# Substitutions in a minibinder against a nematode MSP domain

An isoleucine on a strand of the target, the MSP domain-containing protein of Cylicocyclus nassatus, lies where the sheet and helix of a 63-residue minibinder both reach it. All structures and binding outcomes here are predictions, with no experiment behind them.

Target sequence: MALIVSPTTVIFNANGGTALVHLTNPSQTNLAYSIVCLNKQNYHFGKKEGLINAGESKDIKITRTKGPPGKDAFLIQYAIAEEDGNNQQRTSCYVIGVDQIYVNMYAYL

Starting binder: GIYDEVKKVDGEIFIKLTAKVDDKYFGMSVLLKDPNLSKKEIEKIAKKYKKQFLKNIKKYFSQ

Predicted starting complex, target first:
Amino acid sequence: MALIVSPTTVIFNANGGTALVHLTNPSQTNLAYSIVCLNKQNYHFGKKEGLINAGESKDIKITRTKGPPGKDAFLIQYAIAEEDGNNQQRTSCYVIGVDQIYVNMYAYL
Amino acid sequence: GIYDEVKKVDGEIFIKLTAKVDDKYFGMSVLLKDPNLSKKEIEKIAKKYKKQFLKNIKKYFSQ
């Protein structure tokens, strides 16, 4: 099970900008993902969680607000998404075997 | 070298720049806020940001 992430090092203008990170699920199982970033002041994510079905890809939009140059990262946590087979009307994102990928973000003037 | 492409995501148009250097994949993106940009104008913007992207990759490796 592997989520493919590109790029893994993202360059921003320190004064702000918007970037794309591409997630690809090459497996035959659906994946649930979530994003964690400690610098919530300068980095905002279009969708912090979701599903990527087998063989599909999605772009994550990242918006940086103006701030000092520096290094940050975000973490993508992902796992096999379980289907709700018991009709409980719940989110199908039961996490089994969580994996994670760090994506580095560098902001320069 | 730097690979560039124009990509539409959720109705927004981006210039996406990527480069592989020393087995690392670097990326930079530019949101095009003007929907009426010509192909020539987009190419000029891409050229400007390729220079900035390369400069910042060099800064990364000088750390």

Each variant is made from the best design so far and compared with it.

## Ser29Ala

Binder Ser29, in strand 3, rests against target Ala19 and hydrogen-bonds to the backbone of Leu20. Should Ser29Ala be avoided?

Yes, predicted binding drops sharply, and no reliable complex emerges. Alanine lacks the hydroxyl, which probably helps anchor the strand.

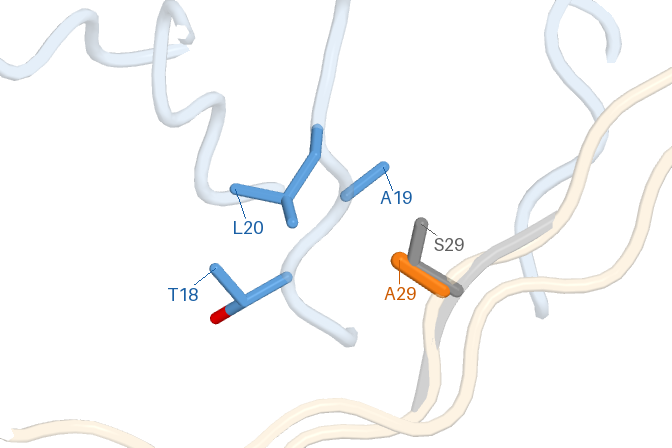
Ser29Ala overlaid on the earlier pose near target Thr18, Ala19 and Leu20, with the old side chain gray, the new one orange and target residues blue. Here and below, any dashes link polar atoms that lie close in one sampled model; the text goes by what most predictions agree on, which may be fewer bonds.

## Ser29Ala + Tyr60Phe

Binder Ser29 bonds to target Leu20, while the helix's Tyr60 touches target Tyr106 and bonds through its backbone to Tyr108. Is Ser29Ala + Tyr60Phe likely to harm binding?

Yes, it is predicted to be very harmful, and the binder's placement is uncertain. Ser29Ala does as much alone, so this says little about Phe60.

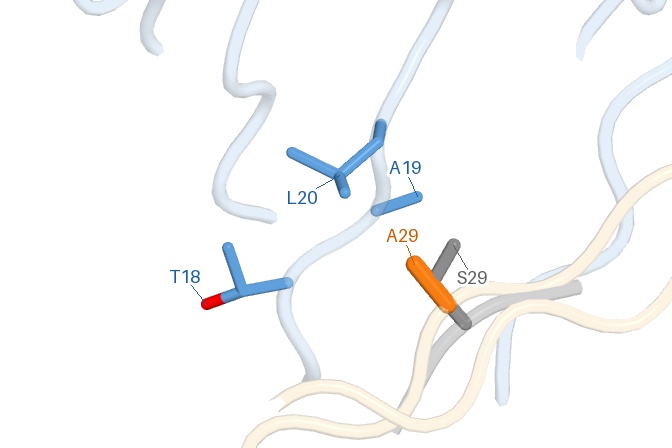
Ser29Ala overlaid on the earlier pose beside target Thr18, Ala19 and Leu20.

## Leu31Tyr

Binder Leu31, in strand 3, only grazes target Thr18. Where does Leu31Tyr land relative to the best design so far?

Far below it in predicted binding, with no dependable pose. The aromatic ring may be too bulky for this edge of the interface.

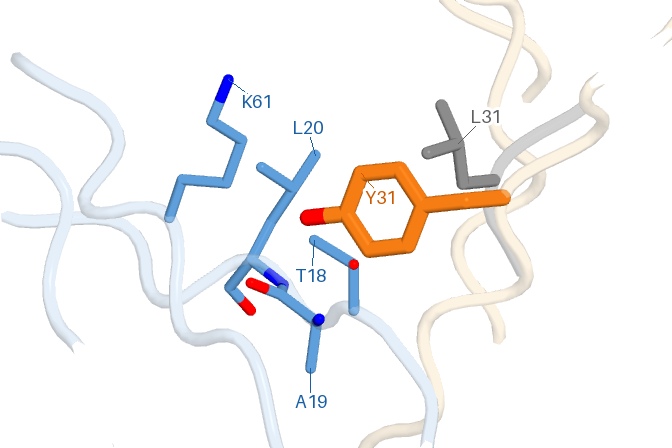
Leu31Tyr overlaid on the earlier pose near target Thr18, Ala19, Leu20 and Lys61.

## Val9Trp + Phe26Arg

Binder Val9, in strand 1, meets target Leu20 and Asp59; Phe26, in strand 3, covers target Thr9 and Ile11. What verdict describes the effect of Val9Trp + Phe26Arg?

Decline, and a steep one in the prediction, which yields no trustworthy complex. Tryptophan may crowd its site, or arginine may bring charge into nonpolar packing; the two cannot be separated.

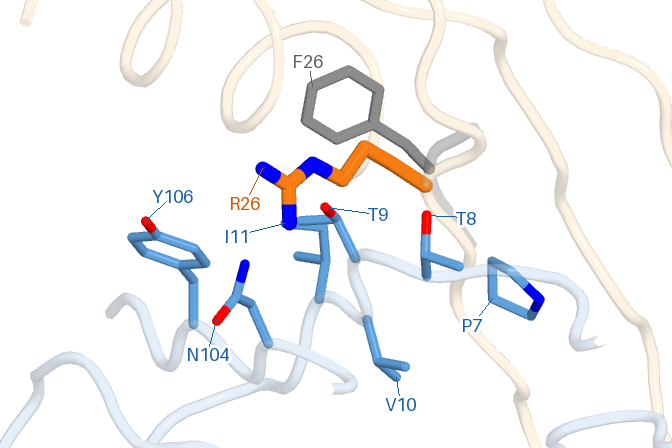
Phe26Arg overlaid on the earlier pose near target Thr9, Ile11 and their neighbors.

## Tyr60Phe

Binder Tyr60 lies against target Tyr106, with a backbone hydrogen bond to Tyr108. Is the Tyr60Phe variant going to bind worse?

No, it is predicted to bind about equally. Phenylalanine keeps both contacts, suggesting that the hydroxyl is dispensable. The starting design remains the best so far.

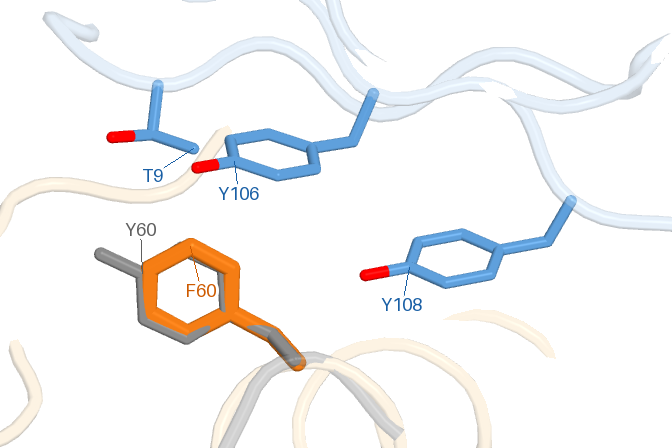
Tyr60Phe beside target Thr9, Tyr106 and Tyr108.

## Asn56Glu

Binder Asn56, in the helix, sits against target Ile11 and Tyr108. Should Asn56Glu be avoided?

No, it boosts predicted binding and is carried forward. Glutamate keeps both contacts and adds a hydrogen bond to target Tyr106, plausibly through its longer reach. Binder Met28 also gains target Tyr108, and Tyr25 gains Pro7, although binder Lys59 and Tyr60 lose contacts at the target's C-terminal end.

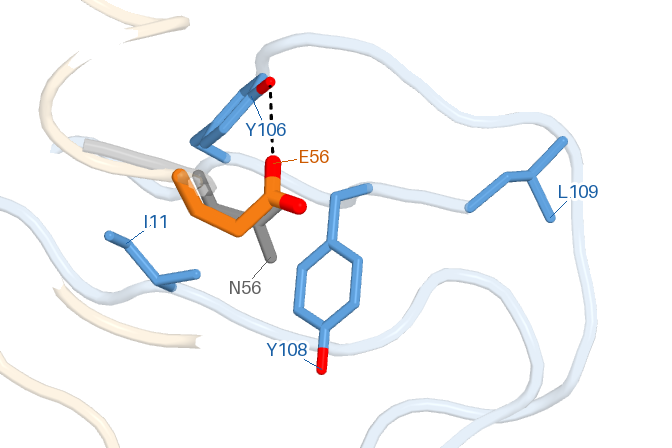
Asn56Glu among target Ile11, Tyr106, Tyr108 and Leu109.

## Phe14Arg

Binder Phe14, in strand 2, nestles against target Thr18, Leu20 and Lys61. Is Phe14Arg likely to harm binding?

Yes, the predicted harm is large. The binder docks differently, with arginine bonding to the backbone of target Val98 and forming a salt bridge with Asp99. The original patch probably needs a nonpolar partner, and Lys61 may repel another positive charge.

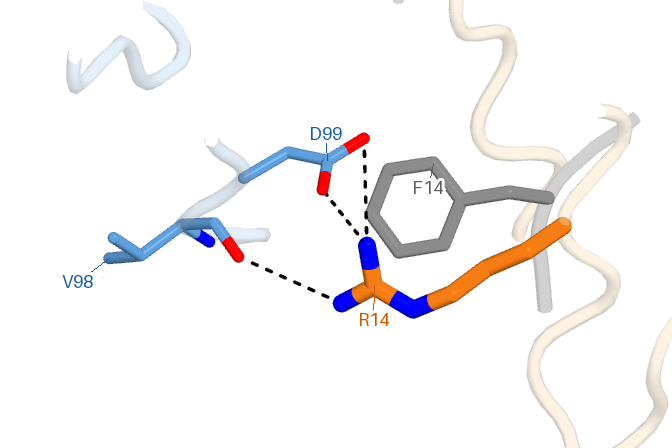
Phe14Arg near target Val98 and Asp99, with the old binder overlaid on the new pose.

## Glu12Trp + Gly27Ser

Binder Glu12, in strand 2, forms a salt bridge with target Lys61; Gly27, in strand 3, pairs backbone to backbone with target Thr9 and Ile11. Where does Glu12Trp + Gly27Ser land?

Far below the best design so far, as modelled, with no convincing pose. Tryptophan cannot make the salt bridge, and serine may crowd the paired strands. Either could be responsible.

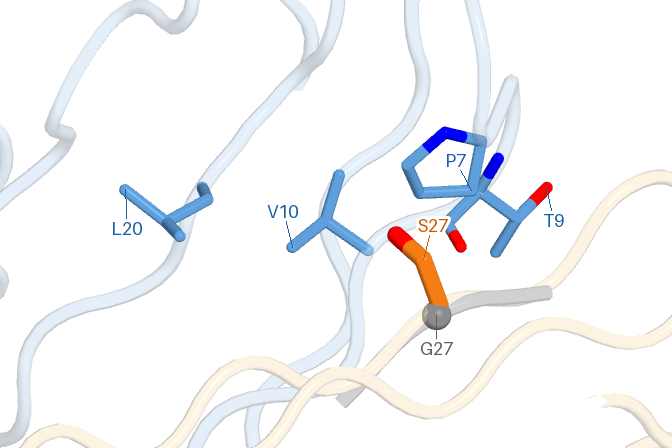
Gly27Ser overlaid on the earlier pose near target Pro7, Thr9, Val10 and Leu20.

## Phe53Tyr + Glu56His

In the binder's helix, Phe53 touches target Ile11, while Glu56 contacts Ile11 and Tyr108 and bonds to Tyr106. What does Phe53Tyr + Glu56His bring?

Decline, predicted to be severe, with the binder's position unresolved. A hydroxyl beside Ile11 may be unwelcome, or histidine may miss the Tyr106 bond; this pair does not show which matters.

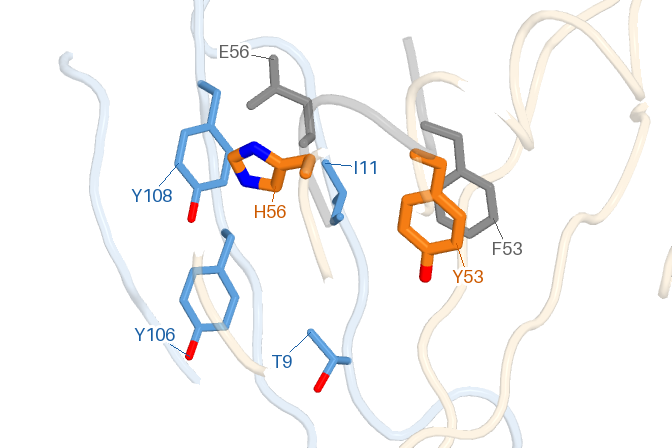
Phe53Tyr and Glu56His near target Thr9, Ile11, Tyr106 and Tyr108.

## Met28Val

Binder Met28, in strand 3, reaches target Ile11 and Tyr108. Will the Met28Val variant bind worse?

Yes, much worse by prediction, and no credible complex forms. Valine is also nonpolar, but is probably too short to fill the same space.

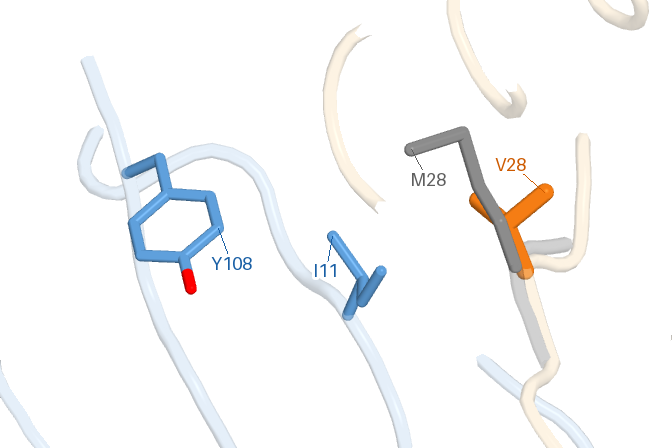
Met28Val beside target Ile11 and Tyr108.

## Lys7Met

Binder Lys7, in strand 1, touches target Leu20, hydrogen-bonds to His22 and forms a salt bridge with Asp59. Should Lys7Met be avoided?

Yes, computed binding falls steeply. Methionine keeps only the Leu20 contact, so lysine's charged tip appears to be what counts.

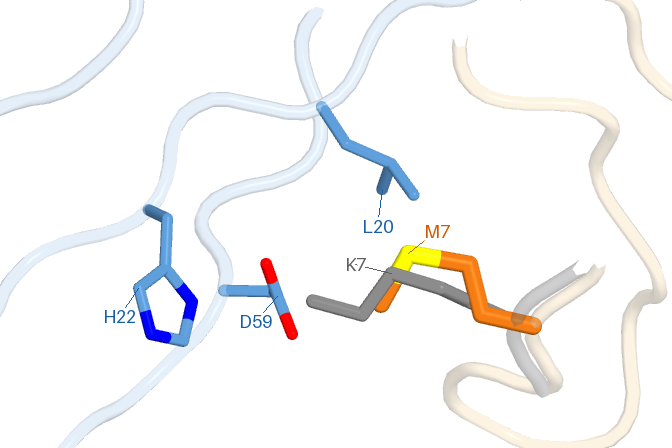
Lys7Met beside target Leu20, His22 and Asp59.

## Leu31Asp

Binder Leu31 makes only glancing contact with target Thr18. Is Leu31Asp likely to harm binding?

No, it is predicted to help, and it joins Glu56 in the best design so far. Aspartate has no lasting target contact, while binder Val9 gains one with target Lys61. The contacts do not clearly explain the gain, though a small polar residue may suit this edge better than leucine or tyrosine.

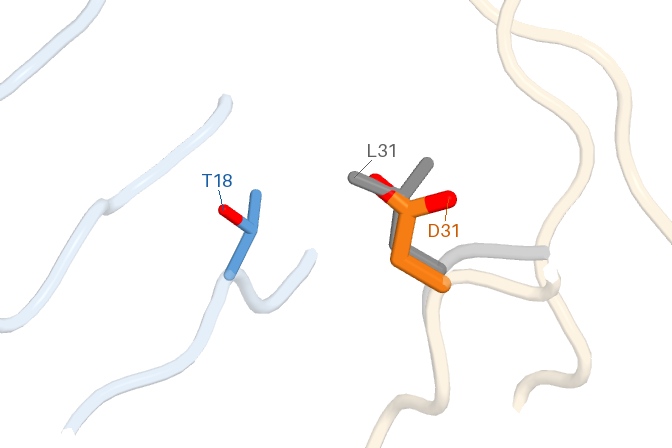
Leu31Asp near target Thr18.

## Ser29Ala

In the design carrying Asp31 and Glu56, binder Ser29 still touches target Ala19 and bonds to the Leu20 backbone. Where does Ser29Ala land here?

Far below the best design so far in predicted binding. This time a pose emerges: alanine contacts target Thr18, Ala19 and Leu20 and bonds through its backbone to Thr18. However, the Leu20 bond is gone, as are binder Tyr25's bonds to target Thr8. The new contacts apparently cannot replace the hydroxyl's anchoring role.

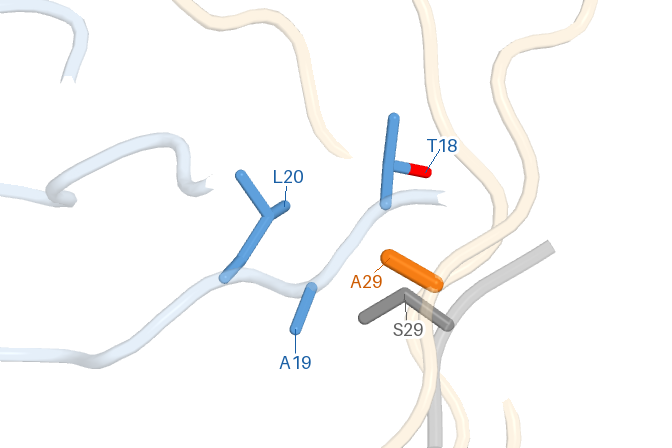
Ser29Ala beside target Thr18, Ala19 and Leu20.

## Ser29Leu + Glu56Lys

Binder Ser29 and Glu56 hydrogen-bond to target Leu20 and Tyr106, respectively. What verdict sums up Ser29Leu + Glu56Lys?

Decline, and the predicted drop is large. The binder moves: leucine meets target Glu49 and pairs its backbone with Ser92, while lysine forms a salt bridge with target Glu82 and touches Cys93. Losing either original bond could contribute.

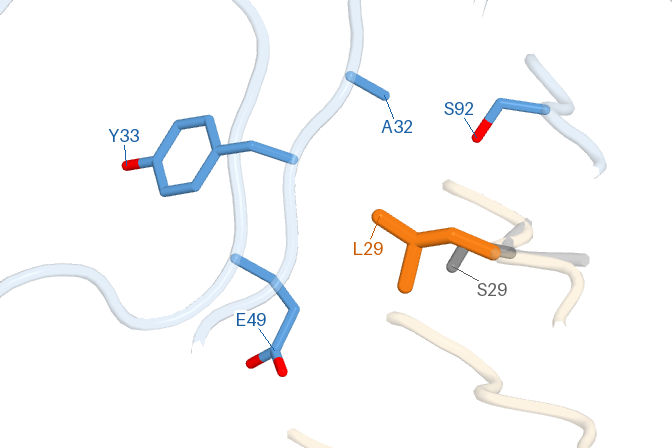
Ser29Leu near target Ala32, Tyr33, Glu49 and Ser92, with the old binder overlaid on the new pose.

## Glu56His

Binder Glu56 lies against target Ile11 and Tyr108 and bonds to Tyr106. Is the Glu56His variant going to bind worse?

Yes, it is expected to bind worse. Histidine keeps the packing but bonds to target Asn13 instead, and binder Tyr25 loses its backbone pairing with target Thr8. As with asparagine, the missing Tyr106 bond is a plausible cause.

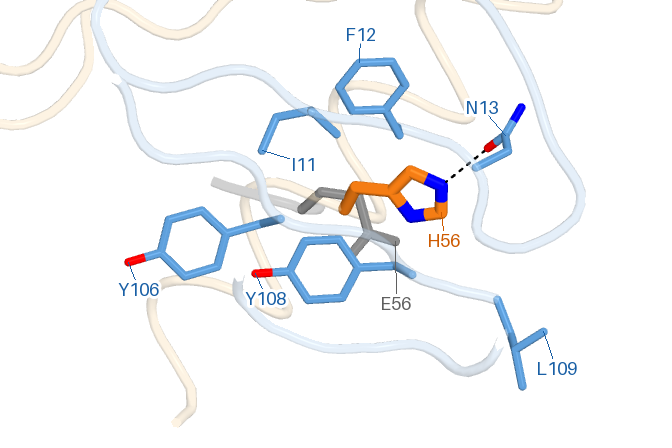
Glu56His among target Ile11, Asn13, Tyr106, Tyr108 and their neighbors.

## Lys16Arg + Tyr25Trp

Binder Lys16, in strand 2, only brushes target Ser6, Pro7, Leu20, His22 and Asp59. Binder Tyr25, in strand 3, rests on target Pro7 and pairs with the Thr8 and Thr9 backbone. Should Lys16Arg + Tyr25Trp be avoided?

No, predicted binding improves, and both substitutions are kept. Arginine hydrogen-bonds to target Ser6, including its backbone, and tryptophan preserves tyrosine's contacts, while binder Gln63 loses a bond to target Lys71. The new bonds or the broader ring could help, but neither substitution is tested alone.

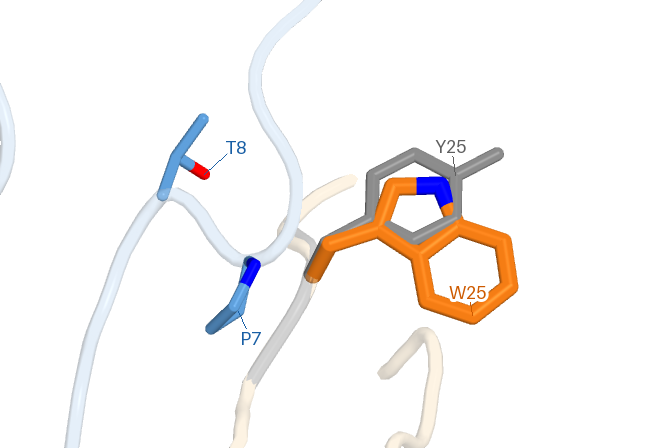
Tyr25Trp beside target Pro7 and Thr8.

## The best design overall

The best design carries Lys16Arg + Tyr25Trp + Leu31Asp + Asn56Glu. It is predicted to bind far better than the start, with a confidently modelled interface.

Final binder: GIYDEVKKVDGEIFIRLTAKVDDKWFGMSVDLKDPNLSKKEIEKIAKKYKKQFLKEIKKYFSQ

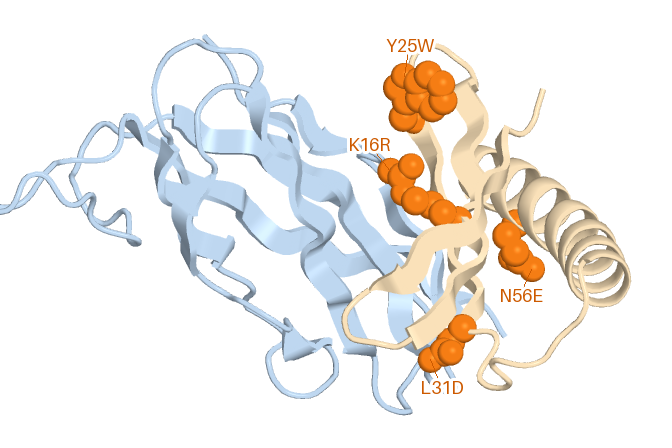
The final complex, with the target pale blue, the binder pale orange and side chains that differ from the start as orange spheres.

## What this target wants

The predictions favor a binder strand paired with target Thr8, Thr9 and Ile11 through binder positions 25 and 27, and anchored to the Leu20 backbone by Ser29. Target Ile11 and Tyr108 suit a long nonpolar side chain at binder position 28 and a glutamate at 56 that also reaches target Tyr106. Either tyrosine or phenylalanine serves at 60.

Around target Leu20, the models favor phenylalanine at binder position 14 and a lysine at 7 that reaches target His22 and Asp59. Aspartate suits the edge at binder position 31, and Arg16 with Trp25 is favored as a pair.

They disfavor removing the binder's Ser29 hydroxyl or Lys7 charge, shortening Met28, and placing arginine at 14, tyrosine at 31 or histidine at 56. Binder Val9, Glu12, Phe26, Gly27 and Phe53 seem worth keeping, though each is changed only alongside another residue.